How a small binder holds a hydrogenase maturation endopeptidase: a walk through its mutants

Our target is a HyaD/HybD family hydrogenase maturation endopeptidase from Chloroflexota, possibly one domain of the full protein. Enzymes of this family trim the hydrogenase large subunit as it matures. The binder is a 75-residue miniprotein. Everything here, structures and binding effects alike, is computed; nothing has been measured at the bench.

Target sequence: MIERAFKTLVLGVGNKLMSDEGIGVHVIERLASRYKLPEEVQVLDGGTLGLDLLYYLEGIENLLIVDAAQTGREAGTMIRLEDDEVPAFMSVKISPHQMGVPDMLAAAKMKDIYPKRLVLWGIQPDEITLSLDLSPTLASKVDSLTDKLVDELRGWGYEPIPVS

Starting binder sequence: MENYIVYLLNVNTMEFSDEVLREIVEKLKKILSSDEKIDREMEFYLTSKADGNTYRVLFVFSDDGKVFLKRIERV

A model of the two together, with the target as the first chain:
């Protein structure tokens, strides 16, 4: 059996059980349901696993992260961070449920498996409660945030194919 | 109280349908609304109306409003 070698990882992070903190998971689920992705692209729910994600970074050249981000702006505000902007932002403003993504990136750098390209799309949460439901504000943004991820993949030379 | 912060320790929510997770969350809310405010490990079983499977859910409750969801496993 030949195991597939992934070069690109699309990572949704966050806690799906805590309303808007699950936005990253909701977005990658939407992406995976609406598009057939190239064989080199893996879509992964990283949840709140942190350092366990290092396994999935082996051989990855491109890393695309989607997550809730405490931007200090109004709910639903999107932010795009690239390369060294990502760890700089995450060390200061990422919500507590992201315990480990900054650690994961630091560990990846120490193990010399840091991706060549790193993009994070973040969105300011509105509600954080025990619920699978996104706030109305963030629910209205799922499709546009998914489109941002598709655009990033196309910019890296991939062609996601709509499935219906 | 009514605003619990739930942390996931060894739970990958993509392993379960939204319908199952919603049932688990609703039962968890009901348990957490009790007046017991002491640190303890608890579990419950839920037979999902969505898929007919029975799930065992383990969690730790503390009186400072933190909940650590340790496992959701099909039994």
């Amino acid at each position: 059996m030949i195991e597939r070698a992934f070069k690109t990882l699309v990572l949704g992070v966050g806690n799906k059980l805590m309303s808007d903190e699950g936005i990253g998971v909701h977005v990658i689920e939407r992406l995976a349901s609406r598009y057939k992705l190239p064989e080199e692209v893996q879509v992964l729910d990283g949840g709140t696993l942190g350092l366990d994600l290092l396994y999935y970074l082996e051989g990855i050249e491109n890393l695309l992260i989607v997550d809730a981000a405490q931007t200090g702006r109004e709910a639903g505000t999107m932010i795009r961070l690239e390369d060294d902007e990502v760890p700089a932002f995450m060390s200061v403003k990422i919500s507590p449920h992201q315990m480990g993504v900054p650690d994961m990136l630091a560990a990846a750098k120490m193990k010399d498996i840091y991706p060549k390209r790193l993009v994070l799309w973040g969105i300011q949460p509105d509600e954080i409660t025990l619920s699978l439901d996104l706030s109305p504000t963030l629910a209205s943004k799922v499709d546009s945030l998914t489109d941002k991820l598709v655009d990033e993949l196309r910019g890296w030379g991939y062609e996601p194919i709509p499935v219906s | 109280m009514e605003n619990y912060i739930v942390y996931l320790l060894n739970v990958n929510t993509m392993e379960f349908s939204d319908e199952v997770l919603r049932e688990i969350v609703e039962k968890l809310k009901k348990i957490l609304s009790s007046d017991e405010k002491i640190d303890r490990e608890m579990e419950f079983y839920l037979t999902s109306k969505a898929d007919g499977n029975t799930y065992r859910v383990l969690f730790v409750f503390s009186d400072d409003g933190k909940v650590f969801l340790k496992r959701i496993e099909r039994v």

Let's look at how the starting design sits. Its first strand and first helix do most of the work, against target loops around Leu17 and Leu130. On the strand, the binder's Val6 makes a hydrogen bond through its own backbone to target Asn15 and packs against Met18 and Leu130, while Leu8 covers Asn15 and Leu17. In the loop that follows, Thr13 rests on Leu17 and Met14 on Asp45. On the helix, Leu21, Val25 and Leu28 form a greasy stripe over target Leu17, Leu130 and Leu132. Charged residues frame it: binder Asp18 pairs with target Lys16, though target Glu29 is close by, and binder Arg22 pairs with target Asp133. Binder Lys29 packs on Leu130 and hydrogen-bonds to its backbone. This is the current lead, and each mutant is compared with whichever design holds that title at the time.

Let's talk about Met14Glu + Leu21Val. Met14 lies against target Asp45, and Leu21 against target Leu17 and Leu132. The pair is predicted to hurt binding badly, so the lead stays put. The model can't place this mutant reliably, so there are no new contacts to read. One plausible factor is that Glu14 brings a negative charge towards acidic Asp45, but the smaller Val21 may matter as well.

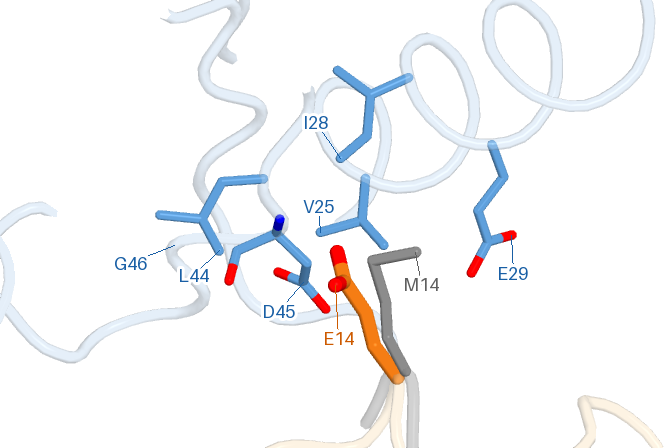
Met14Glu laid onto the earlier design's pose, with the old side chain gray, the new one orange and target residues including Glu29, Leu44 and Asp45 blue. Here and below, any dashes link polar atoms that lie close in one sampled model; the description keeps to bonds found in a majority of the models.

The next mutant is Leu21Ile + Leu69Tyr. Leu21 is the same helix residue on target Leu17 and Leu132; Leu69, on the binder's fourth strand, just grazes Leu17. Once both edits are made, the binder is expected to grip the target far more loosely than the current lead, which we keep. Again the placement is too uncertain to read contacts from. Isoleucine is as greasy as leucine but branched differently, so shape may count here, though the bulkier Tyr69 could equally be to blame.

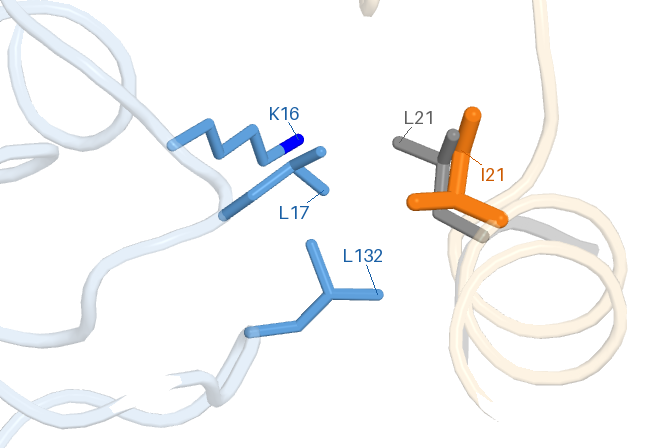
Leu21Ile beside target Lys16, Leu17 and Leu132.

Now Asp18Tyr + Lys29Arg. Asp18 holds the salt bridge to target Lys16, near Glu29, and also packs on Leu132. Lys29 packs on Leu130 and bonds to its backbone. For this binder, the pair is predicted to hinder binding severely, and the lead is unchanged. Arg29 reproduces the lysine's contacts. Tyr18 still packs on Leu132 and gains a hydrogen bond to Asp133, but binder Thr13 and Leu21 both come off Leu17. The likely cost is the lost charge pairing with Lys16, which an uncharged tyrosine can't replace.

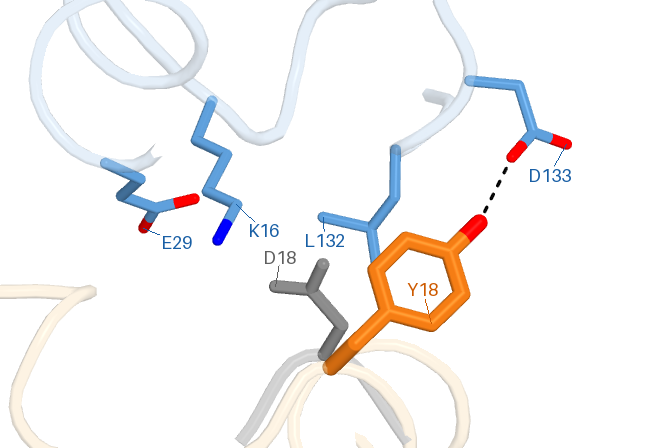
Asp18Tyr among target Lys16, Glu29, Leu132 and Asp133.

Four edits come together next: Leu8Val + Met14Val + Lys49Glu + Leu69Ile. Leu8 covers target Asn15 and Leu17, Met14 sits on Asp45, Leu69 skims Leu17, and Lys49 has no lasting target contact. The model says this set weakens the interface, plainly though not drastically, and it isn't carried forward. Val8 keeps Leu17 but loses Asn15, and Thr13 lets go of Leu17 too. Val14 still rests on Asp45. A shorter side chain at position 8 probably covers less of the target, but four edits at once leave the blame shared.

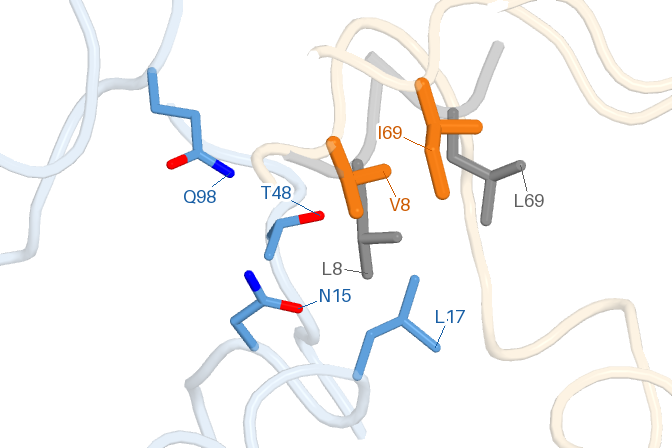
Leu8Val and Leu69Ile near target Asn15, Leu17, Thr48 and Gln98.

Let's talk about Val6Asn + Leu8Met + Leu21Ile + Lys29Tyr. This set touches both the strand and the helix: Val6 on target Met18 and Leu130, Leu8 on Asn15 and Leu17, Leu21 on Leu17 and Leu132, and Lys29 on Leu130. It is predicted to hurt binding greatly, and we stay with the lead. No trustworthy arrangement comes out of the model. Asn6 puts a polar group where the valine met greasy residues, a likely problem, but nothing here separates it from its three companions.

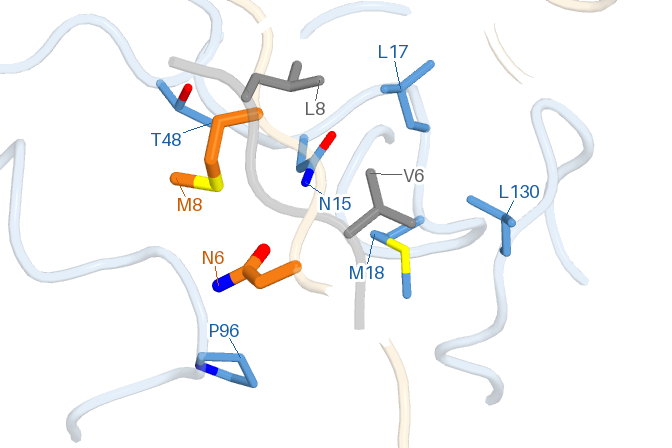
Leu8Met and Val6Asn facing target residues including Asn15, Leu17, Met18 and Leu130.

The next mutant works entirely on the helix: Asp18Arg + Leu21Tyr + Leu28Arg + Lys29Arg. The old residues give the pairing with target Lys16, the packing on Leu17 and Leu132, the packing on Leu130, and the bond to the Leu130 backbone. Once these edits are in, the binder is expected to hold on far more loosely than the current lead, which remains. The modelled pose is unreliable. Arg18 would set positive against positive at Lys16, and Arg28 would put charge where leucine met leucine, so both are reasonable suspects.

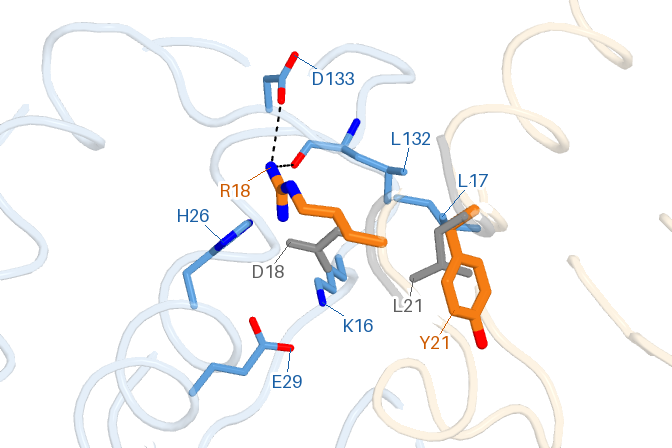
Asp18Arg and Leu21Tyr with target residues including Lys16, Leu17, Glu29 and Leu132.

Now Leu8Gln + Arg22Asn. Leu8 packs on target Asn15 and Leu17; Arg22 makes the salt bridge to Asp133. For this binder, the pair is predicted to hinder binding strongly, so it goes no further. Gln8 stays on Leu17 and even gains a hydrogen bond to Asn15, and binder Ile5 picks up Met18. But Asn22 only brushes Leu132, and Leu21 loses Leu17. Losing the charge pairing with Asp133 is a likely part of the cost, since asparagine is neutral.

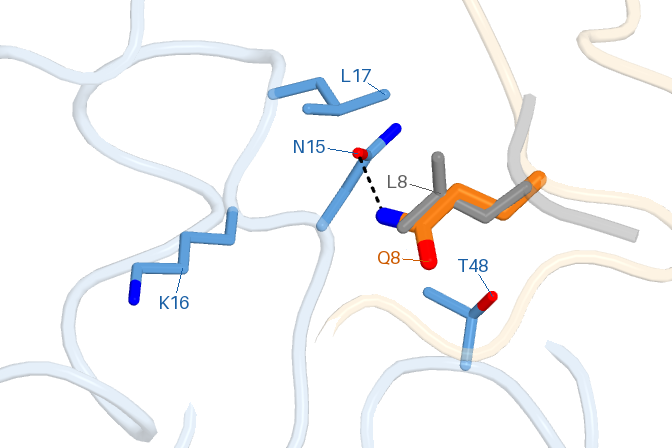
Leu8Gln with target Asn15, Lys16, Leu17 and Thr48.

Next, Met14Asn + Leu21Gln. Met14 rests on target Asp45, and Leu21 on Leu17 and Leu132. The model says the pair weakens the interface, by a plain margin, and the lead holds. Asn14 looks good on paper: it keeps Asp45 and adds a hydrogen bond to its backbone. Leu8 also reaches Thr48. Gln21, however, keeps Leu132 but not Leu17, and Asp18 leaves Leu132. A polar side chain is probably a poor match for the greasy surface under position 21.

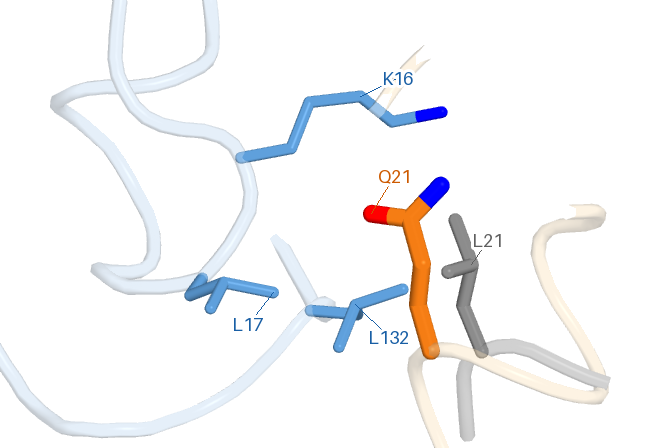
Leu21Gln over target Lys16, Leu17 and Leu132.

Let's talk about Val25Tyr + Leu28Gln. Val25 packs on target Leu130 and Leu132, and Leu28 on Leu130, at the heart of the greasy stripe. The pair is predicted to hurt binding very much, and the lead stays. The model offers no dependable pose. Tyr25 is much larger than valine, and Gln28 is polar where leucine was not; either could disturb the packing, and this mutant can't say which does.

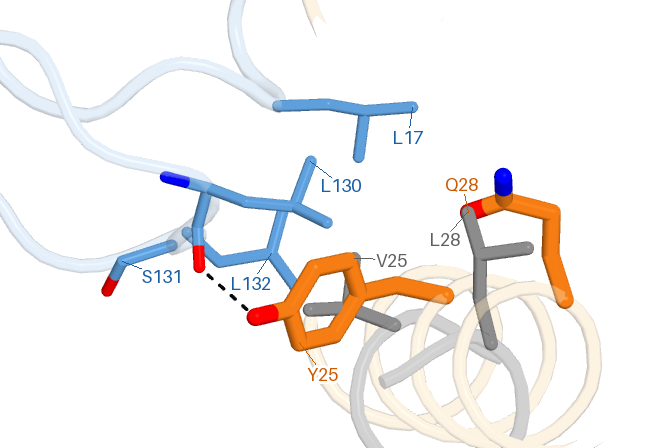
Val25Tyr and Leu28Gln against target Leu17, Leu130, Ser131 and Leu132.

The next mutant is Leu21Ser + Arg22Lys. Leu21 covers target Leu17 and Leu132, and its neighbor Arg22 pairs with Asp133. With both edits made, the binder is expected to grip far more loosely than the current lead, which we keep. Where the mutant would sit is unclear. Lys22 preserves the positive charge, so the more likely trouble is Ser21, too small and too polar to fill leucine's place.

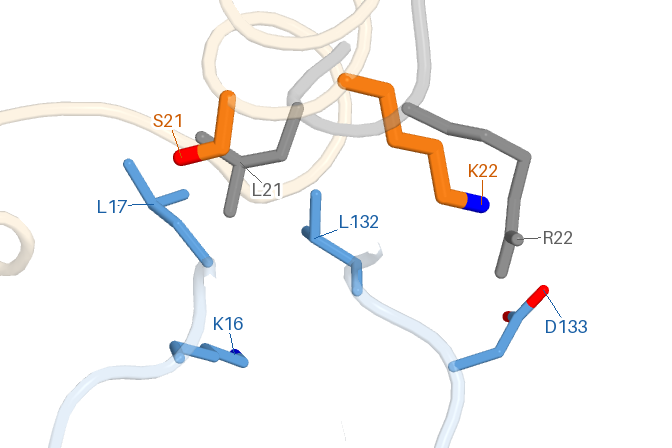
Leu21Ser and Arg22Lys near target Lys16, Leu17, Leu132 and Asp133.

The same lysine returns with a different partner in Asp18Thr + Arg22Lys. Asp18 pairs with target Lys16 and packs on Leu132; Arg22 pairs with Asp133. For this binder, the combination is predicted to hinder binding, clearly but not drastically, and it is set aside. Lys22 keeps the salt bridge to Asp133 and packs on Leu132. Thr18 merely brushes Lys16. The lost charge at position 18 is therefore the likelier cause, though the lysine isn't fully cleared.

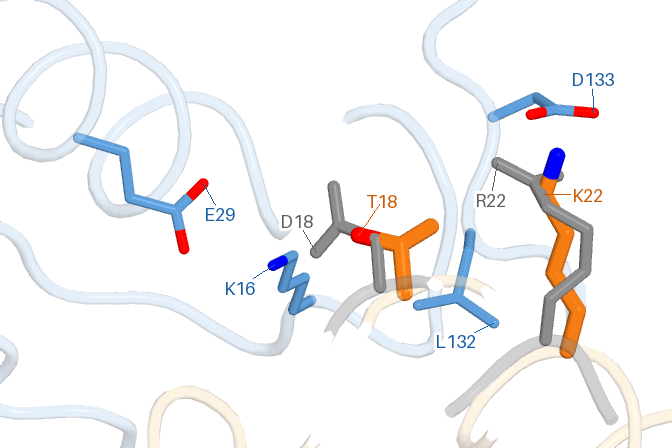
Asp18Thr and Arg22Lys beside target Lys16, Glu29, Leu132 and Asp133.

Now Met14Ala + Phe44Tyr. Met14 sits on target Asp45, and Phe44, on the binder's second strand, makes no lasting target contact. The model says this pair strengthens the interface, by a plain margin, so it becomes the current lead. Ala14 still rests on Asp45, and Tyr44 still stays clear of the target. The contacts at these positions don't explain the gain. A small side chain may simply suit the spot beside Asp45, but Tyr44 could be contributing too.

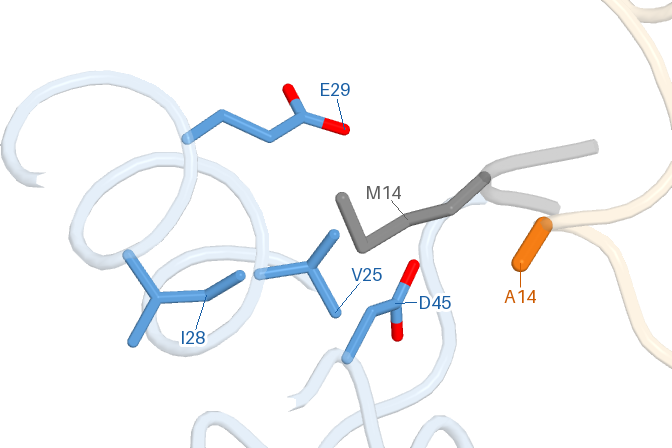
Met14Ala with target Val25, Ile28, Glu29 and Asp45.

From this new lead, let's talk about Leu8Phe + Leu32His. Leu8 now packs on target Asn15, and Leu32, near the end of the helix, just grazes Leu130. The pair is predicted to hurt binding badly, and the lead stands. Phe8 actually touches more, reaching Asn15, Leu17 and Thr48, while His32 touches nothing steadily. Elsewhere Thr13 loses Leu17 and Leu28 loses Leu130. Perhaps the larger ring wins its own contacts at its neighbors' expense.

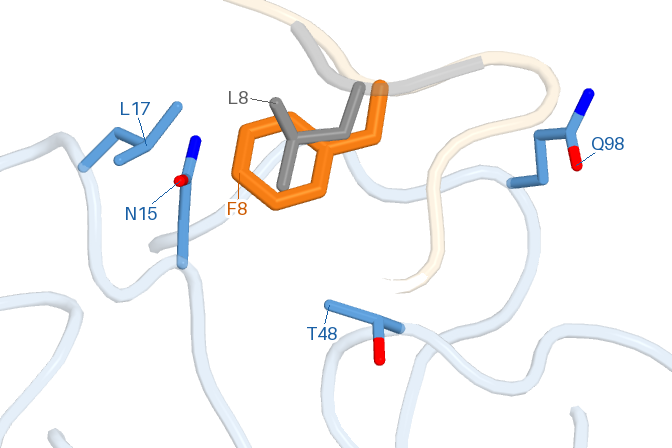
Leu8Phe among target Asn15, Leu17, Thr48 and Gln98.

Next comes Val11Tyr + Thr13Val + Val25Trp + Lys29Tyr. Val11 has no steady target contact, Thr13 rests on target Leu17, Val25 packs on Leu17, Leu130 and Leu132, and Lys29 packs on Leu130 and bonds to its backbone. With all four in place, the binder is expected to grip much more loosely than the current lead, which is kept. The model doesn't settle on a pose. Trp25 is far bulkier than valine and may not fit against those leucines, but the other edits can't be excluded.

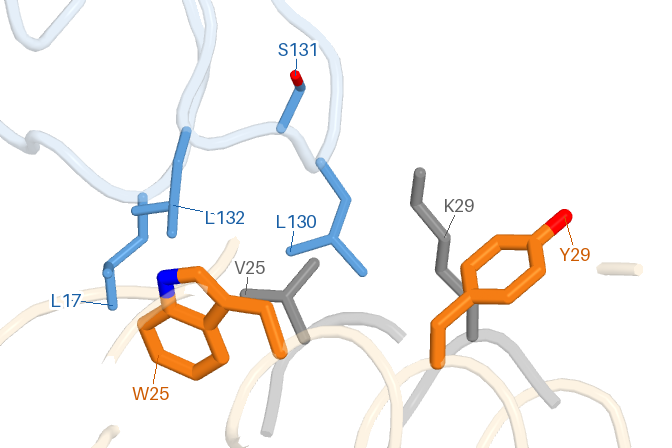
Val25Trp and Lys29Tyr against target Leu17, Leu130, Ser131 and Leu132.

Now Leu9Glu + Asn12Arg. Leu9 skims target Gln98, and Asn12 packs on Leu49. For this binder, the pair is predicted to be binding-neutral, and the lead is not replaced. Arg12 still packs on Leu49, while Glu9 gives up the faint touch on Gln98. Little was at stake at position 9, which probably explains why so little changes.

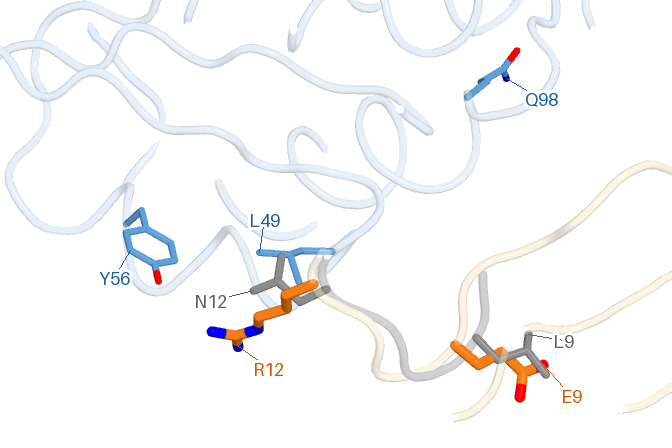
Asn12Arg and Leu9Glu near target Leu49, Tyr56 and Gln98.

The next mutant is Tyr7Glu + Ala14Glu. Tyr7 lightly touches target Asn15 and Gln98, and Ala14 rests on Asp45. The model says the pair weakens the interface, plainly, so we go back to the lead. Glu7 keeps only a faint touch on Asn15. Glu14 still packs on Asp45, but now with like charges close together, which is the likely penalty. Binder Asn3 gains packing on Thr129, evidently not enough to compensate.

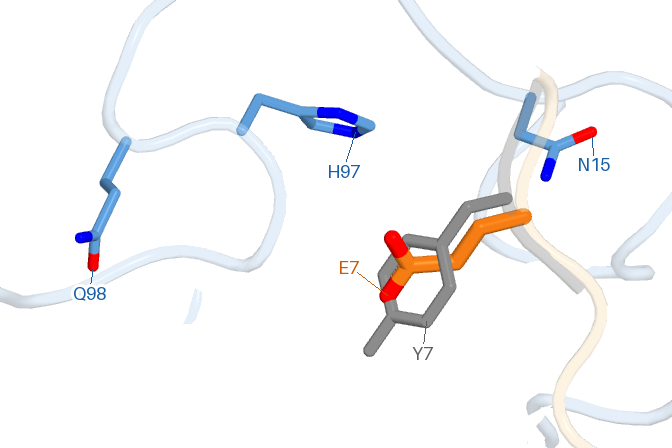
Tyr7Glu near target Asn15, His97 and Gln98.

Let's talk about Tyr4Phe + Tyr7Trp + Leu9Ala + Arg22Val. Tyr4 brushes target Met18, Tyr7 brushes Asn15 and Gln98, Leu9 brushes Gln98, and Arg22 has the salt bridge to Asp133 plus packing on Leu132. The set is predicted to hurt binding, by a plain margin, and isn't adopted. Phe4 adds a light touch on Leu130, Trp7 packs on Pro96, and Ala9 touches nothing steadily. Val22 keeps Leu132 but can't pair with Asp133, and that lost charge is the likeliest cost.

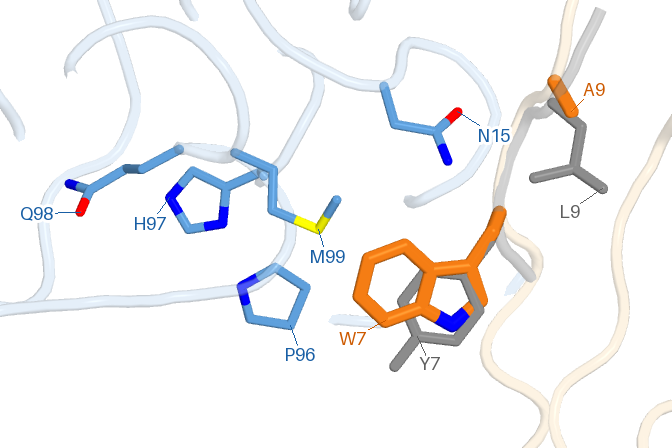
Tyr7Trp and Leu9Ala near target residues including Asn15, Pro96 and Gln98.

Two conservative edits follow: Val6Ile + Leu8Val. Val6 has its backbone bond to target Asn15 and its packing on Met18 and Leu130; Leu8 packs on Asn15. With both made, the binder is expected to hold far more loosely than the current lead, which stays. Ile6 keeps every contact of the valine. Val8 only grazes its surroundings, and Thr13 loses Leu17. The shorter side chain at position 8 is the likelier weak point, though a drop this large is more than the contacts explain.

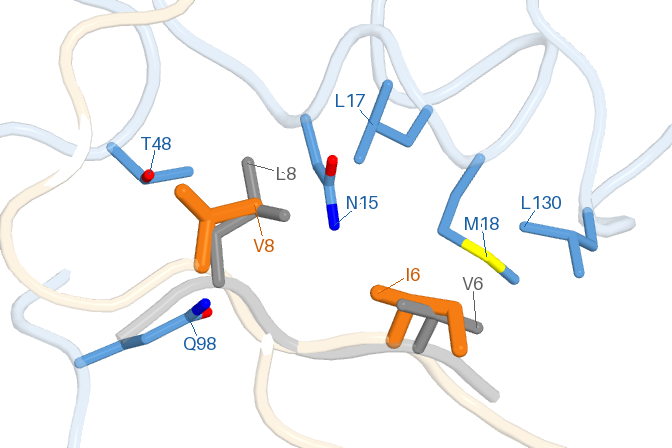
Val6Ile and Leu8Val with target residues including Asn15, Leu17, Met18 and Leu130.

Now Met1Gly + Ile5Met + Leu9Glu + Phe59Tyr. Ile5 grazes target Met18 and Leu9 grazes Gln98, while Met1 and Phe59 have no steady target contact. For this binder, the set is predicted to help binding, by a plain margin, and it becomes the current lead. Met5 now packs properly on Met18 and Ile128. Glu9, Gly1 and Tyr59 make no steady target contact. The long, greasy methionine probably helps, but the four edits were never separated.

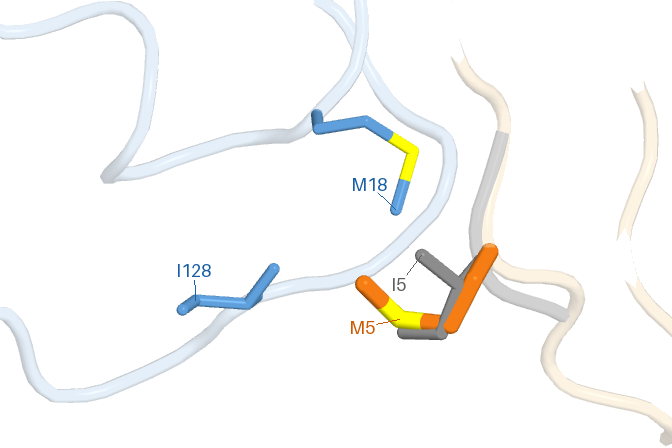
Ile5Met with target Met18 and Ile128.

That is the last mutant, and its design is the overall best, predicted to bind far better than the one we started with. It carries Met1Gly, Ile5Met, Leu9Glu, Met14Ala, Phe44Tyr and Phe59Tyr.

Final binder sequence: GENYMVYLENVNTAEFSDEVLREIVEKLKKILSSDEKIDREMEYYLTSKADGNTYRVLYVFSDDGKVFLKRIERV

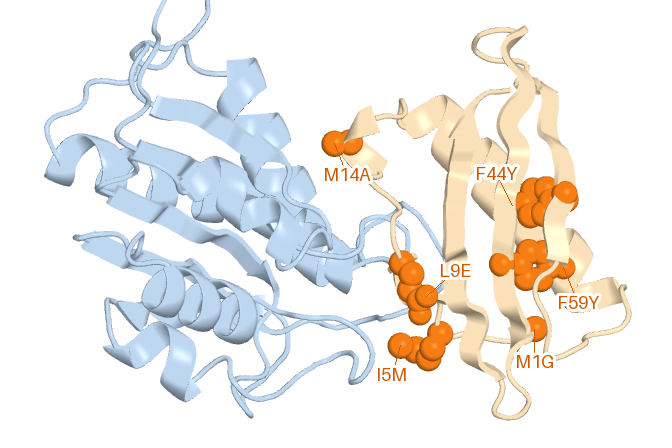
The whole final complex, target pale blue and binder pale orange, with the side chains that differ from the start shown as orange spheres.

So what does this target want from a binder? The predictions favor a greasy helix face over target Leu17, Leu130 and Leu132. Keep leucine at 21 and 28 and valine at 25. Every replacement tried there sits in a losing mutant, whether polar, bulky or, at 21, merely a different greasy shape. None was tested alone, so treat this as a strong hint.

Around that face, match the charges: a negative residue at 18 for target Lys16, and a positive one at 22 for Asp133. Arginine is the safe choice at 22; lysine can keep the pairing but appears only in losing mutants. At 29, lysine is favored, although arginine made the same contacts.

On the strand, keep Val6, whose backbone bonds to Asn15, and Leu8. Shorter, longer, polar and aromatic replacements at 8 all come in losing sets, even when they gain contacts. At 5, methionine reaching Met18 and Ile128 looks promising. Beside Asp45, at position 14, favor small alanine and avoid glutamate. Position 9 appears tolerant of glutamate.

Above all, don't judge an edit by its own new contacts alone. Several mutants here gain a bond or a touch in one place, lose packing in another, and are still predicted to bind worse.